The target is a GTP-binding protein from Pseudomonadota, or possibly one domain of it: MQVDHHDLYQEFPEFKDAIEALKTSNAYFARQFASYSRLTGKVEDLEEHDMPVADFTMEDMKKQRVKLKDEIYHLLLAFRAGQQSVKA

The starting design is a 92-residue minibinder: SKEAYQALKYAKLIALFFVIDTEEGFKKLKKVVNDLLEIVKKYGDEWLREFMIKFLKFLIESLEEKIKNGEAEDFEIEELKFAKEMLKEVEQ

The site is largely helical, and two binder helices cover it. From helix 1, Tyr10, Leu13, Ile14 and Phe17 gather around the target's Ala78 and its neighbours. From helix 3, Phe51, Phe55 and Phe58 surround the target's Tyr28, while Trp47 hydrogen-bonds to its Asp70. Salt bridges join binder Lys54 to target Glu71 and binder Glu61 to target Arg31.

All structures here are predictions, and every outcome is computed from their interfaces rather than measured. Each step changes the incumbent, the best design so far, and a variant takes over only if it ranks higher.

What does F51A do in the middle of helix 3?

Result: The variant ranks lower. Phe51 lies against the target's Tyr28, Glu71 and Leu75, and with alanine there the binder cannot be placed reliably. A methyl group probably leaves too much of that space empty.

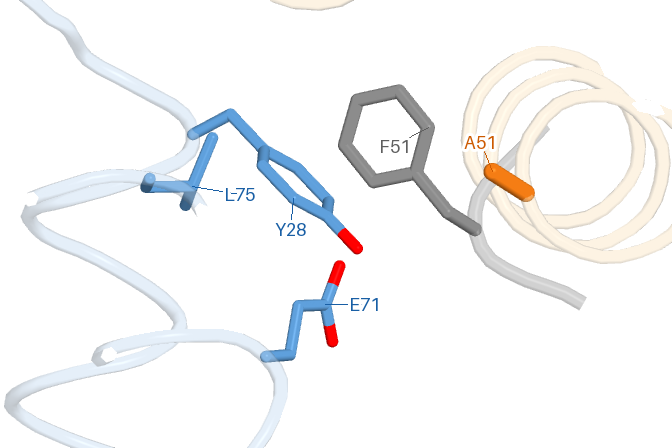
F51A beside target Tyr28, Glu71 and Leu75, with the old side chain in gray, the new one in orange and the target's residues in blue. Each close-up shows one of several predicted models, with close polar atoms joined by dashes; the text goes by what most predictions agree on, which may be fewer bonds.

How does F55V fare, one turn further along?

Result: It comes out behind in the prediction. Phe55 rests on the target's Tyr28, whereas the valine variant has no dependable docked position. Valine is hydrophobic but short and less comfortable in a helix, and either trait could matter.

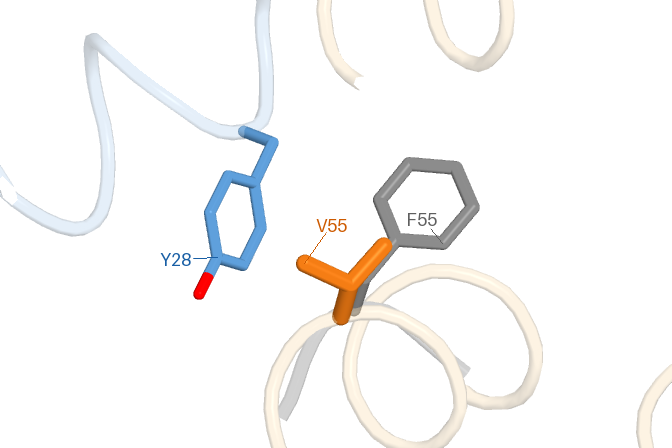
F55V near target Tyr28, with the variant laid onto the earlier design's pose.

What happens when F17I is paired with F58R?

Result: The pair ranks worse, so the start remains the incumbent. Phe17 touches the target's Leu75, Ala78 and Phe79, and Phe58 its Ala27, Tyr28 and Arg31. With both rings gone, the binding arrangement is uncertain. Arginine may be repelled by Arg31, though neither change can be blamed individually.

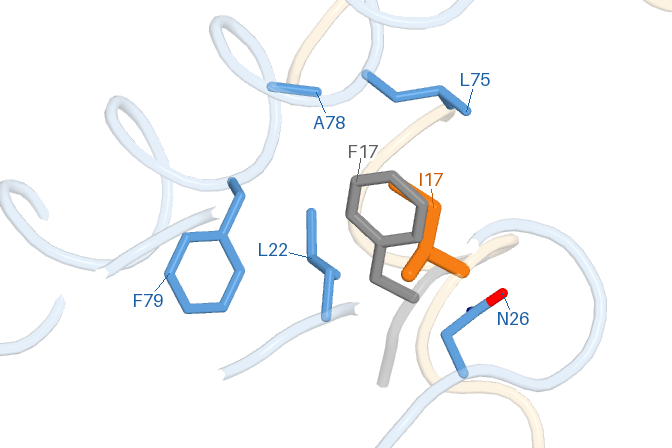
F17I with target Leu22, Asn26, Leu75, Ala78 and Phe79.

What about I14Y and F17L, both in helix 1?

Result: This variant ranks far higher and becomes the incumbent, carrying both changes forward. Tyr14 keeps isoleucine's contacts with the target's Ala78 and Gly82 and adds Phe79. Leu17 leaves the patch that phenylalanine covered, meeting target Leu22 and making a backbone hydrogen bond to Asn26. Small alanine and glycine residues plausibly leave room for a broad ring, but the gain belongs to the pair.

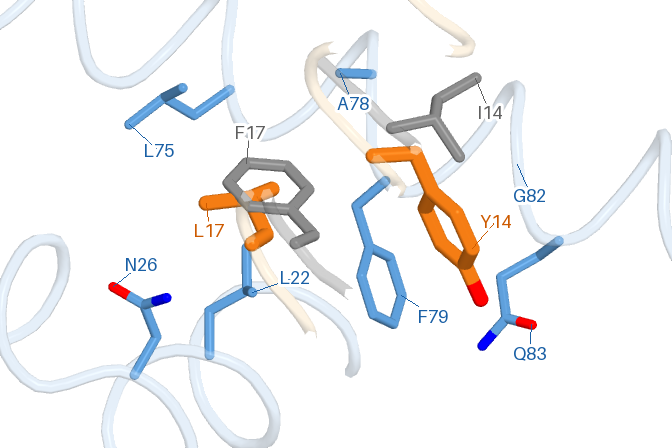
I14Y and F17L among target residues including Leu22, Asn26, Ala78, Phe79 and Gly82.

Where do Y14Q and E61Y leave the design?

Result: Far behind in the prediction. Gln14 still reaches the target's Ala78 and Gly82 but not Phe79, and Tyr61 gives up the salt bridge to Arg31 without finding a lasting partner. Binder Leu17 picks up Phe79, while Leu13 loses Ala78. The missing ring and the missing charge may both contribute.

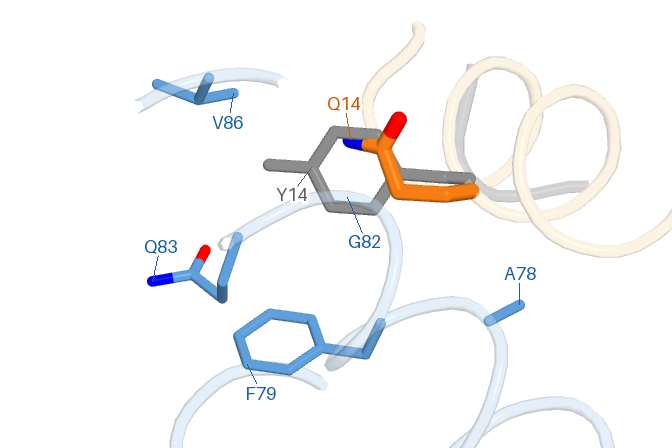
Y14Q with target Ala78, Phe79, Gly82, Gln83 and Val86.

How does Y10F combine with F58Q?

Result: The combination ranks much worse. Phe10 retains the target's Leu77 and Ala78 and adds Ala81, while Gln58 keeps Tyr28 and Arg31 but loses Ala27. Such modest shifts hardly explain the size of the drop, although glutamine presumably covers Tyr28 less well than an aromatic ring.

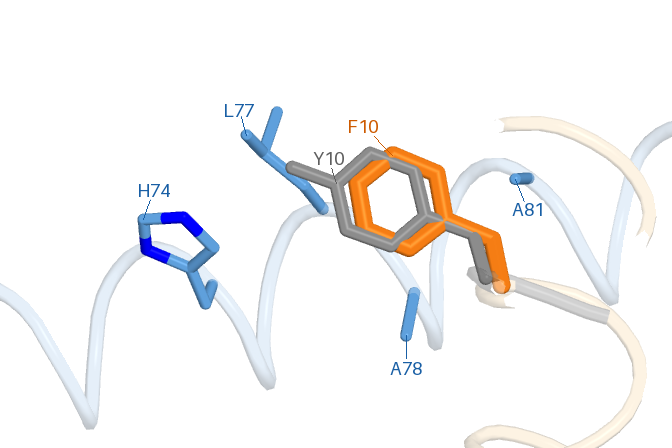
Y10F beside target His74, Leu77, Ala78 and Ala81.

What if Y14Q comes with F58S?

Result: The design ranks lower. Gln14 again loses the target's Phe79, and binder Leu17 gains Leu75. Ser58 stays against target Tyr28 and hydrogen-bonds to Arg31, but no longer reaches Ala27. The new contacts apparently cannot make up for two lost rings.

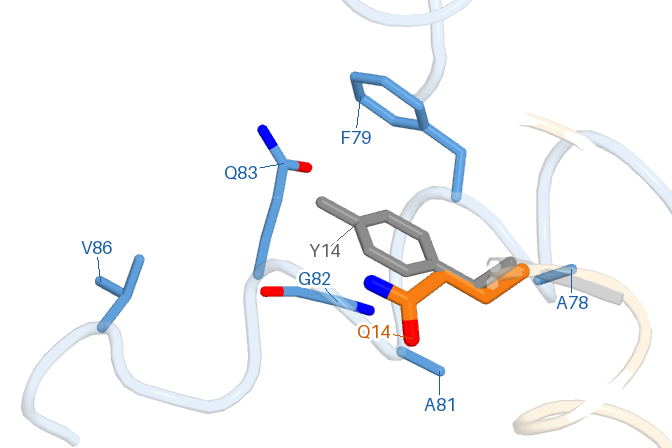
Y14Q shown against target residues including Ala78, Phe79 and Gly82.

What is the effect of F55L alone?

Result: The variant falls behind the incumbent in the prediction. Leucine still touches the target's Tyr28, so no lost partner accounts for this. Together with the valine result, it suggests that a flat aromatic face suits Tyr28 better than a branched aliphatic one.

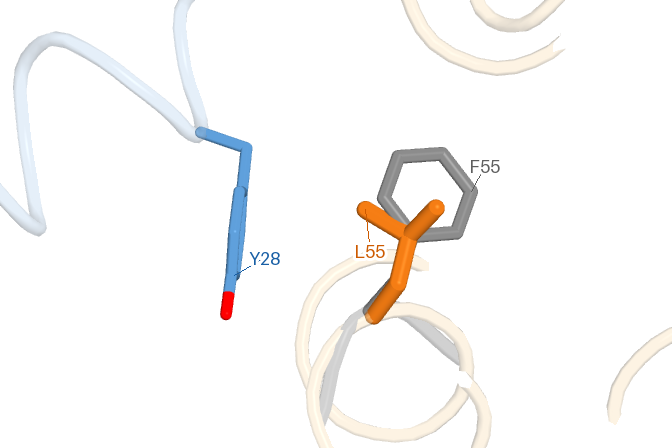
F55L next to target Tyr28.

How do L13K and F51M perform together?

Result: They rank far lower. Leu13 normally covers the target's Ala78, and Phe51 spans Tyr28, Glu71 and Leu75, but the variant yields no trustworthy complex. Lysine brings charge to a nonpolar patch and methionine replaces a rigid ring with a flexible chain, so either could be responsible.

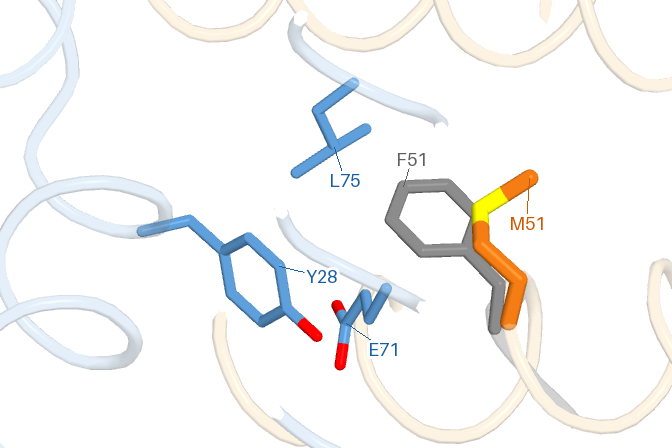
F51M overlaid on the earlier design's pose, with target Tyr28, Glu71 and Leu75.

What follows from Y14I with W47E?

Result: This design ranks much worse, and its placement is unreliable. Position 14 returns to isoleucine, removing the ring that meets the target's Phe79. Also gone is Trp47, which hydrogen-bonds to target Asp70 and leans on Glu71 and His74. Glutamate would probably be unwelcome beside those two acidic residues.

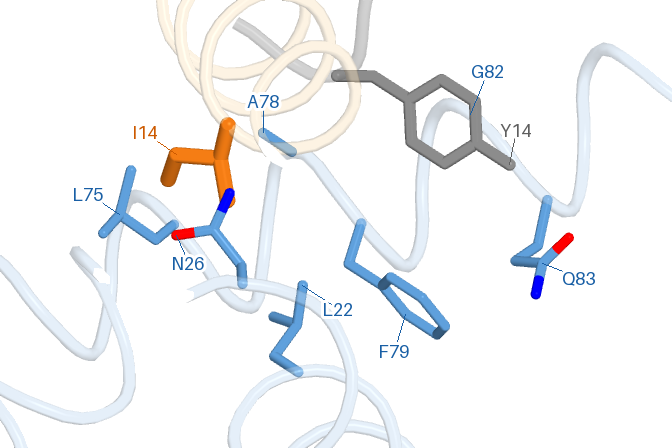
Y14I superimposed on the earlier design's pose, near target Ala78, Phe79 and Gly82.

How does the binder respond to L17H and F55N?

Result: It comes out far behind in the prediction. Leu17 sits against the target's Leu22 and Phe55 against Tyr28, and no convincing arrangement emerges once both turn polar. Burying polar groups costs them their bonds to water, which these surfaces may not repay.

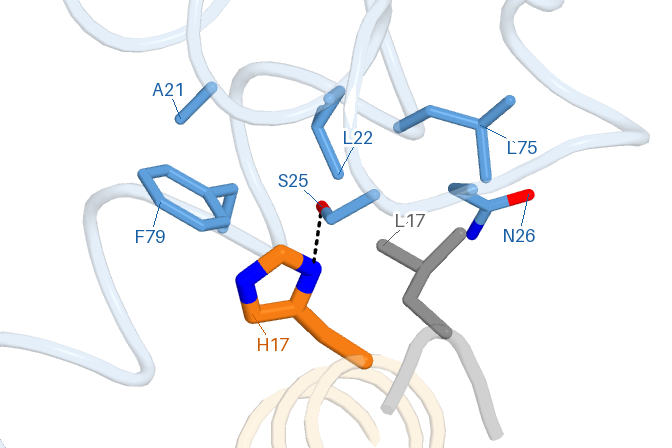
L17H among target Ala21, Leu22, Ser25, Asn26, Leu75 and Phe79.

What do L17F and W47Y do as a pair?

Result: The variant ranks far lower, with a binding position too uncertain to show new contacts. Phenylalanine replaces the leucine that meets target Leu22 and Asn26, and might crowd binder Tyr14. Tyrosine, though aromatic, may not reproduce tryptophan's reach to the target's Asp70.

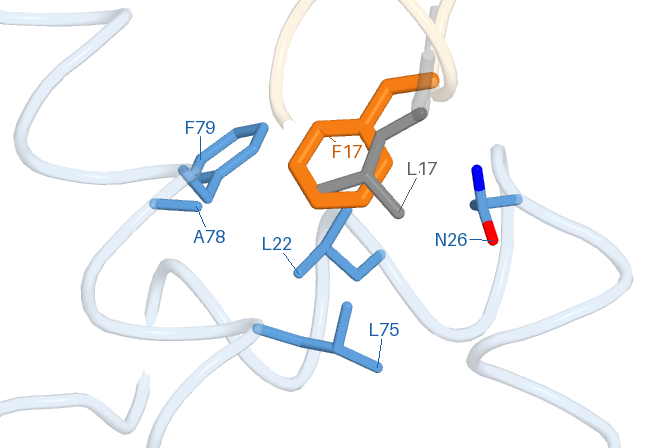
L17F beside target Leu22, Asn26, Leu75, Ala78 and Phe79.

Where does Y14I with F51R land?

Result: It ranks much lower than the incumbent. The changes remove one ring from the target's Phe79 and another from Tyr28 and Leu75, and the binder is no longer docked with confidence. Arginine could in principle pair with target Glu71, but its charge probably suits the neighbouring nonpolar surface poorly.

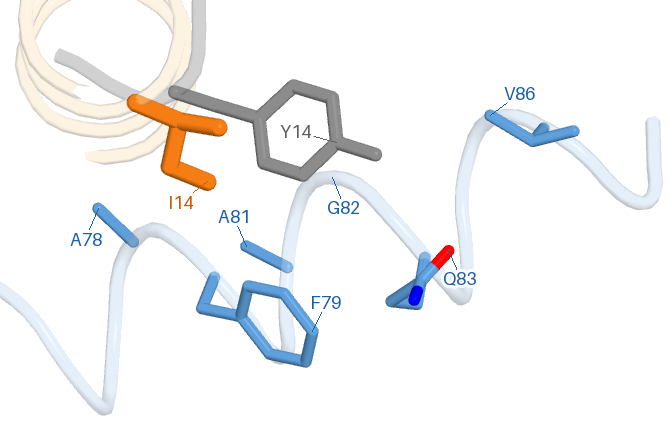
Y14I placed on the earlier design's pose, with target residues including Ala78, Phe79, Gly82 and Gln83.

What about two valines, L17V and F51V?

Result: They put the design far behind in the prediction, without a reliable complex to inspect. Both side chains remain hydrophobic but shrink. They may fall short of the target's Leu22 from position 17, and of Tyr28 and Leu75 from position 51.

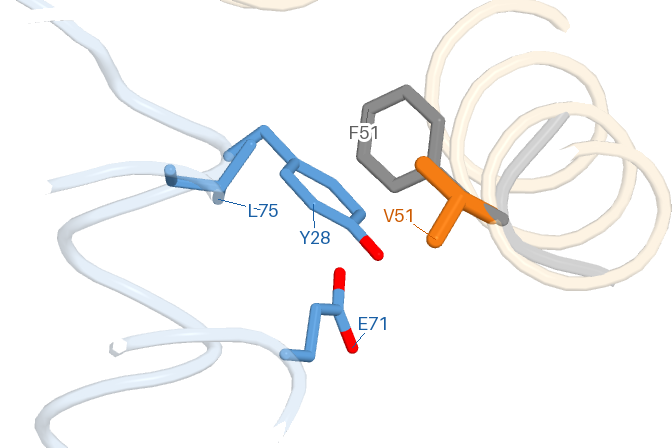
F51V laid onto the earlier design's pose, beside target Tyr28, Glu71 and Leu75.

How does L17F fare alongside F55Q?

Result: The pair ranks far worse. Phe17 touches the target's Leu22, Leu75, Ala78 and Phe79 but lacks the backbone hydrogen bond to Asn26, and binder Tyr14 trades Ala78 for Val86. Gln55 still meets target Tyr28, now with a polar side chain. Touching more residues seems not to guarantee a better fit.

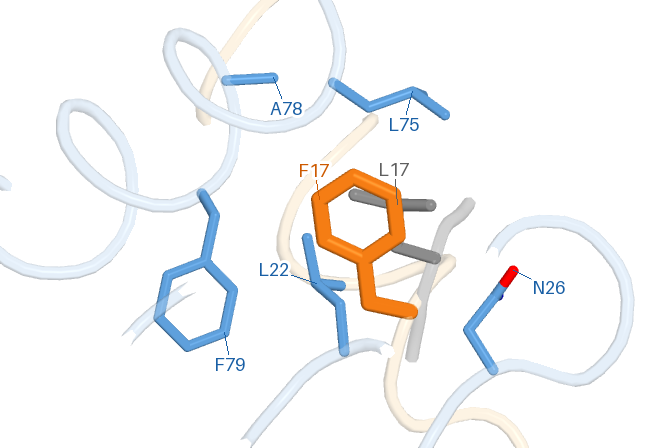
L17F with target Leu22, Asn26, Leu75, Ala78 and Phe79 around it.

What does L13P do within helix 1?

Result: This single change ranks much lower. Leu13 lies on the target's Ala78, and the proline variant has no well-defined position on the target. Proline lacks the backbone NH that a helix uses for hydrogen bonding, so it may also disturb binder Tyr10, Tyr14 and Leu17.

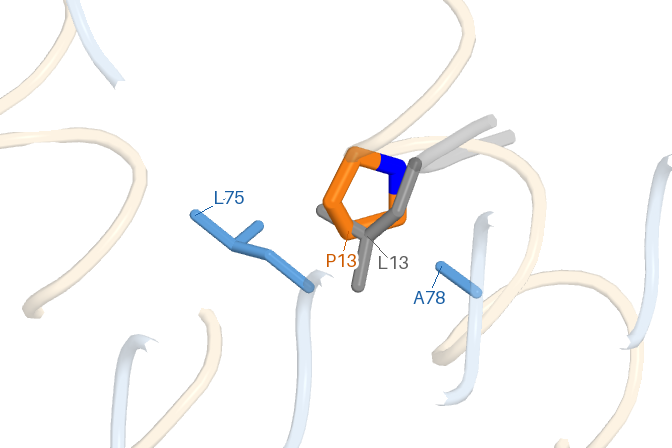
L13P overlaid on the earlier design's pose, near target Leu75 and Ala78.

What does F18Q do further along that helix?

Result: It comes out ahead in the prediction, and F18Q is carried into the new incumbent. Phe18 presses against the target's Leu22 and Phe79, whereas Gln18 only grazes Phe79. Reduced contact does not itself explain the gain. Perhaps the ring is surplus where binder Tyr14 and Leu17 already cover those residues.

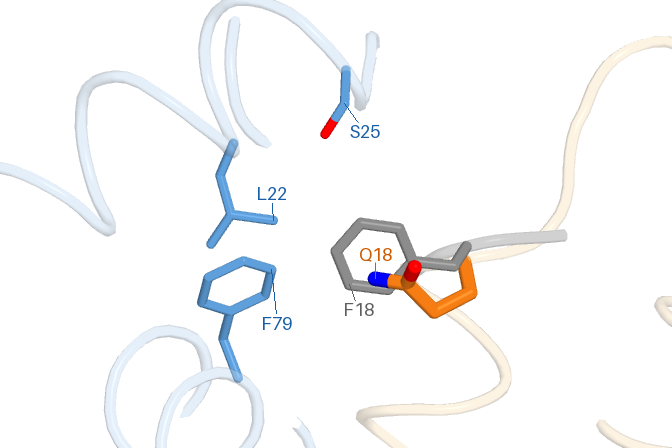
F18Q beside target Leu22, Ser25 and Phe79.

What comes of K41R with F55D?

Result: The variant ranks far below the incumbent. Position 41, in helix 2, makes no consistent target contact as either lysine or arginine. Asp55 hardly reaches the target's Tyr28, on which Phe55 rests, making the short, charged aspartate the likelier cause, though this step does not isolate it.

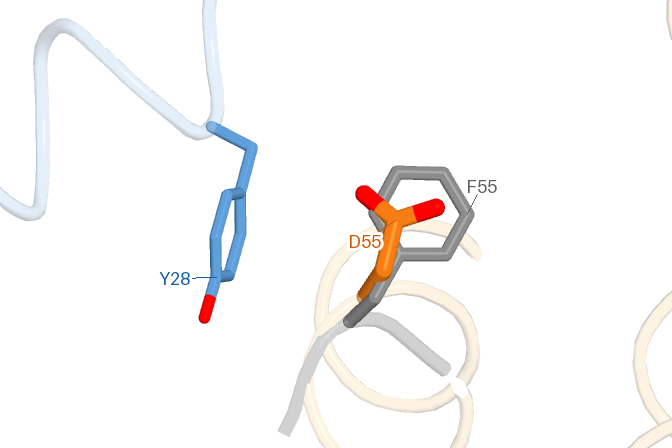
F55D next to target Tyr28.

How do W47Y and F58N affect the design?

Result: Together they rank much worse. Tyr47 touches and hydrogen-bonds to the target's His74 but loses Asp70 and Glu71, and Asn58 keeps only Tyr28. Binder Leu17 gains Leu75 and Phe79, yet Tyr10 loses a hydrogen bond to His74 and Glu61 its salt bridge to Arg31. The two large rings may therefore support nearby polar contacts too.

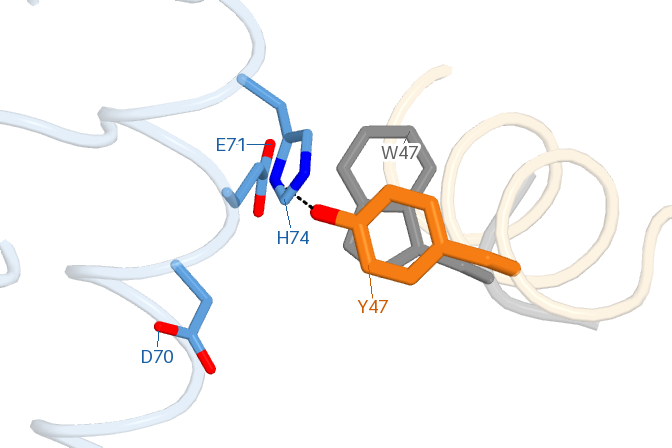
W47Y with target Asp70, Glu71 and His74.

The best design overall carries I14Y, F17L and F18Q, ranks far higher than the start and has a confidently predicted interface: SKEAYQALKYAKLYALLQVIDTEEGFKKLKKVVNDLLEIVKKYGDEWLREFMIKFLKFLIESLEEKIKNGEAEDFEIEELKFAKEMLKEVEQ

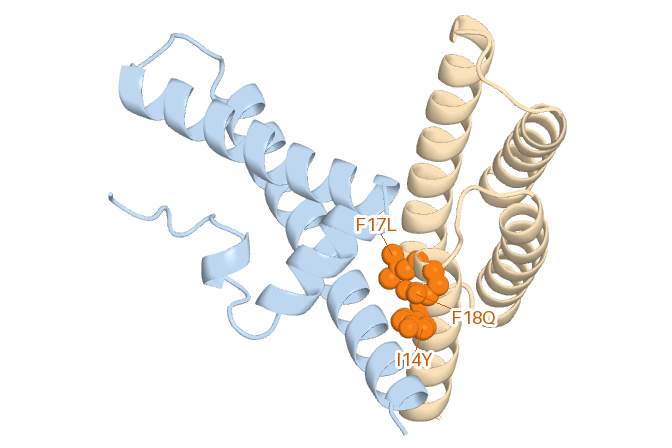
The whole final complex, with the target in pale blue, the binder in pale orange and the side chains that differ from the start as orange spheres.

On binder helix 3, the predictions favor a row of aromatic side chains. The clearest evidence is for Phe51, across the target's Tyr28, Glu71 and Leu75, and for Phe55 on Tyr28, where even leucine ranks lower. Paired changes also support keeping Trp47 by target Asp70 and His74, and Phe58 by Ala27, Tyr28 and Arg31. Binder Lys54 and Glu61 supply complementary charges for Glu71 and Arg31.

On helix 1, they favor Tyr14 together with Leu17. The tyrosine covers the target's Ala78, Phe79 and Gly82 and, in the final design, hydrogen-bonds to Gln83, while the leucine meets Leu22 and Asn26. Binder Tyr10 and Leu13 complete the cover of Ala78, with Tyr10 also hydrogen-bonding to target His74. At binder position 18, glutamine is preferred to phenylalanine.

The predictions argue against proline within helix 1, and against exchanging the rings around the target's Tyr28 for small, polar or charged side chains.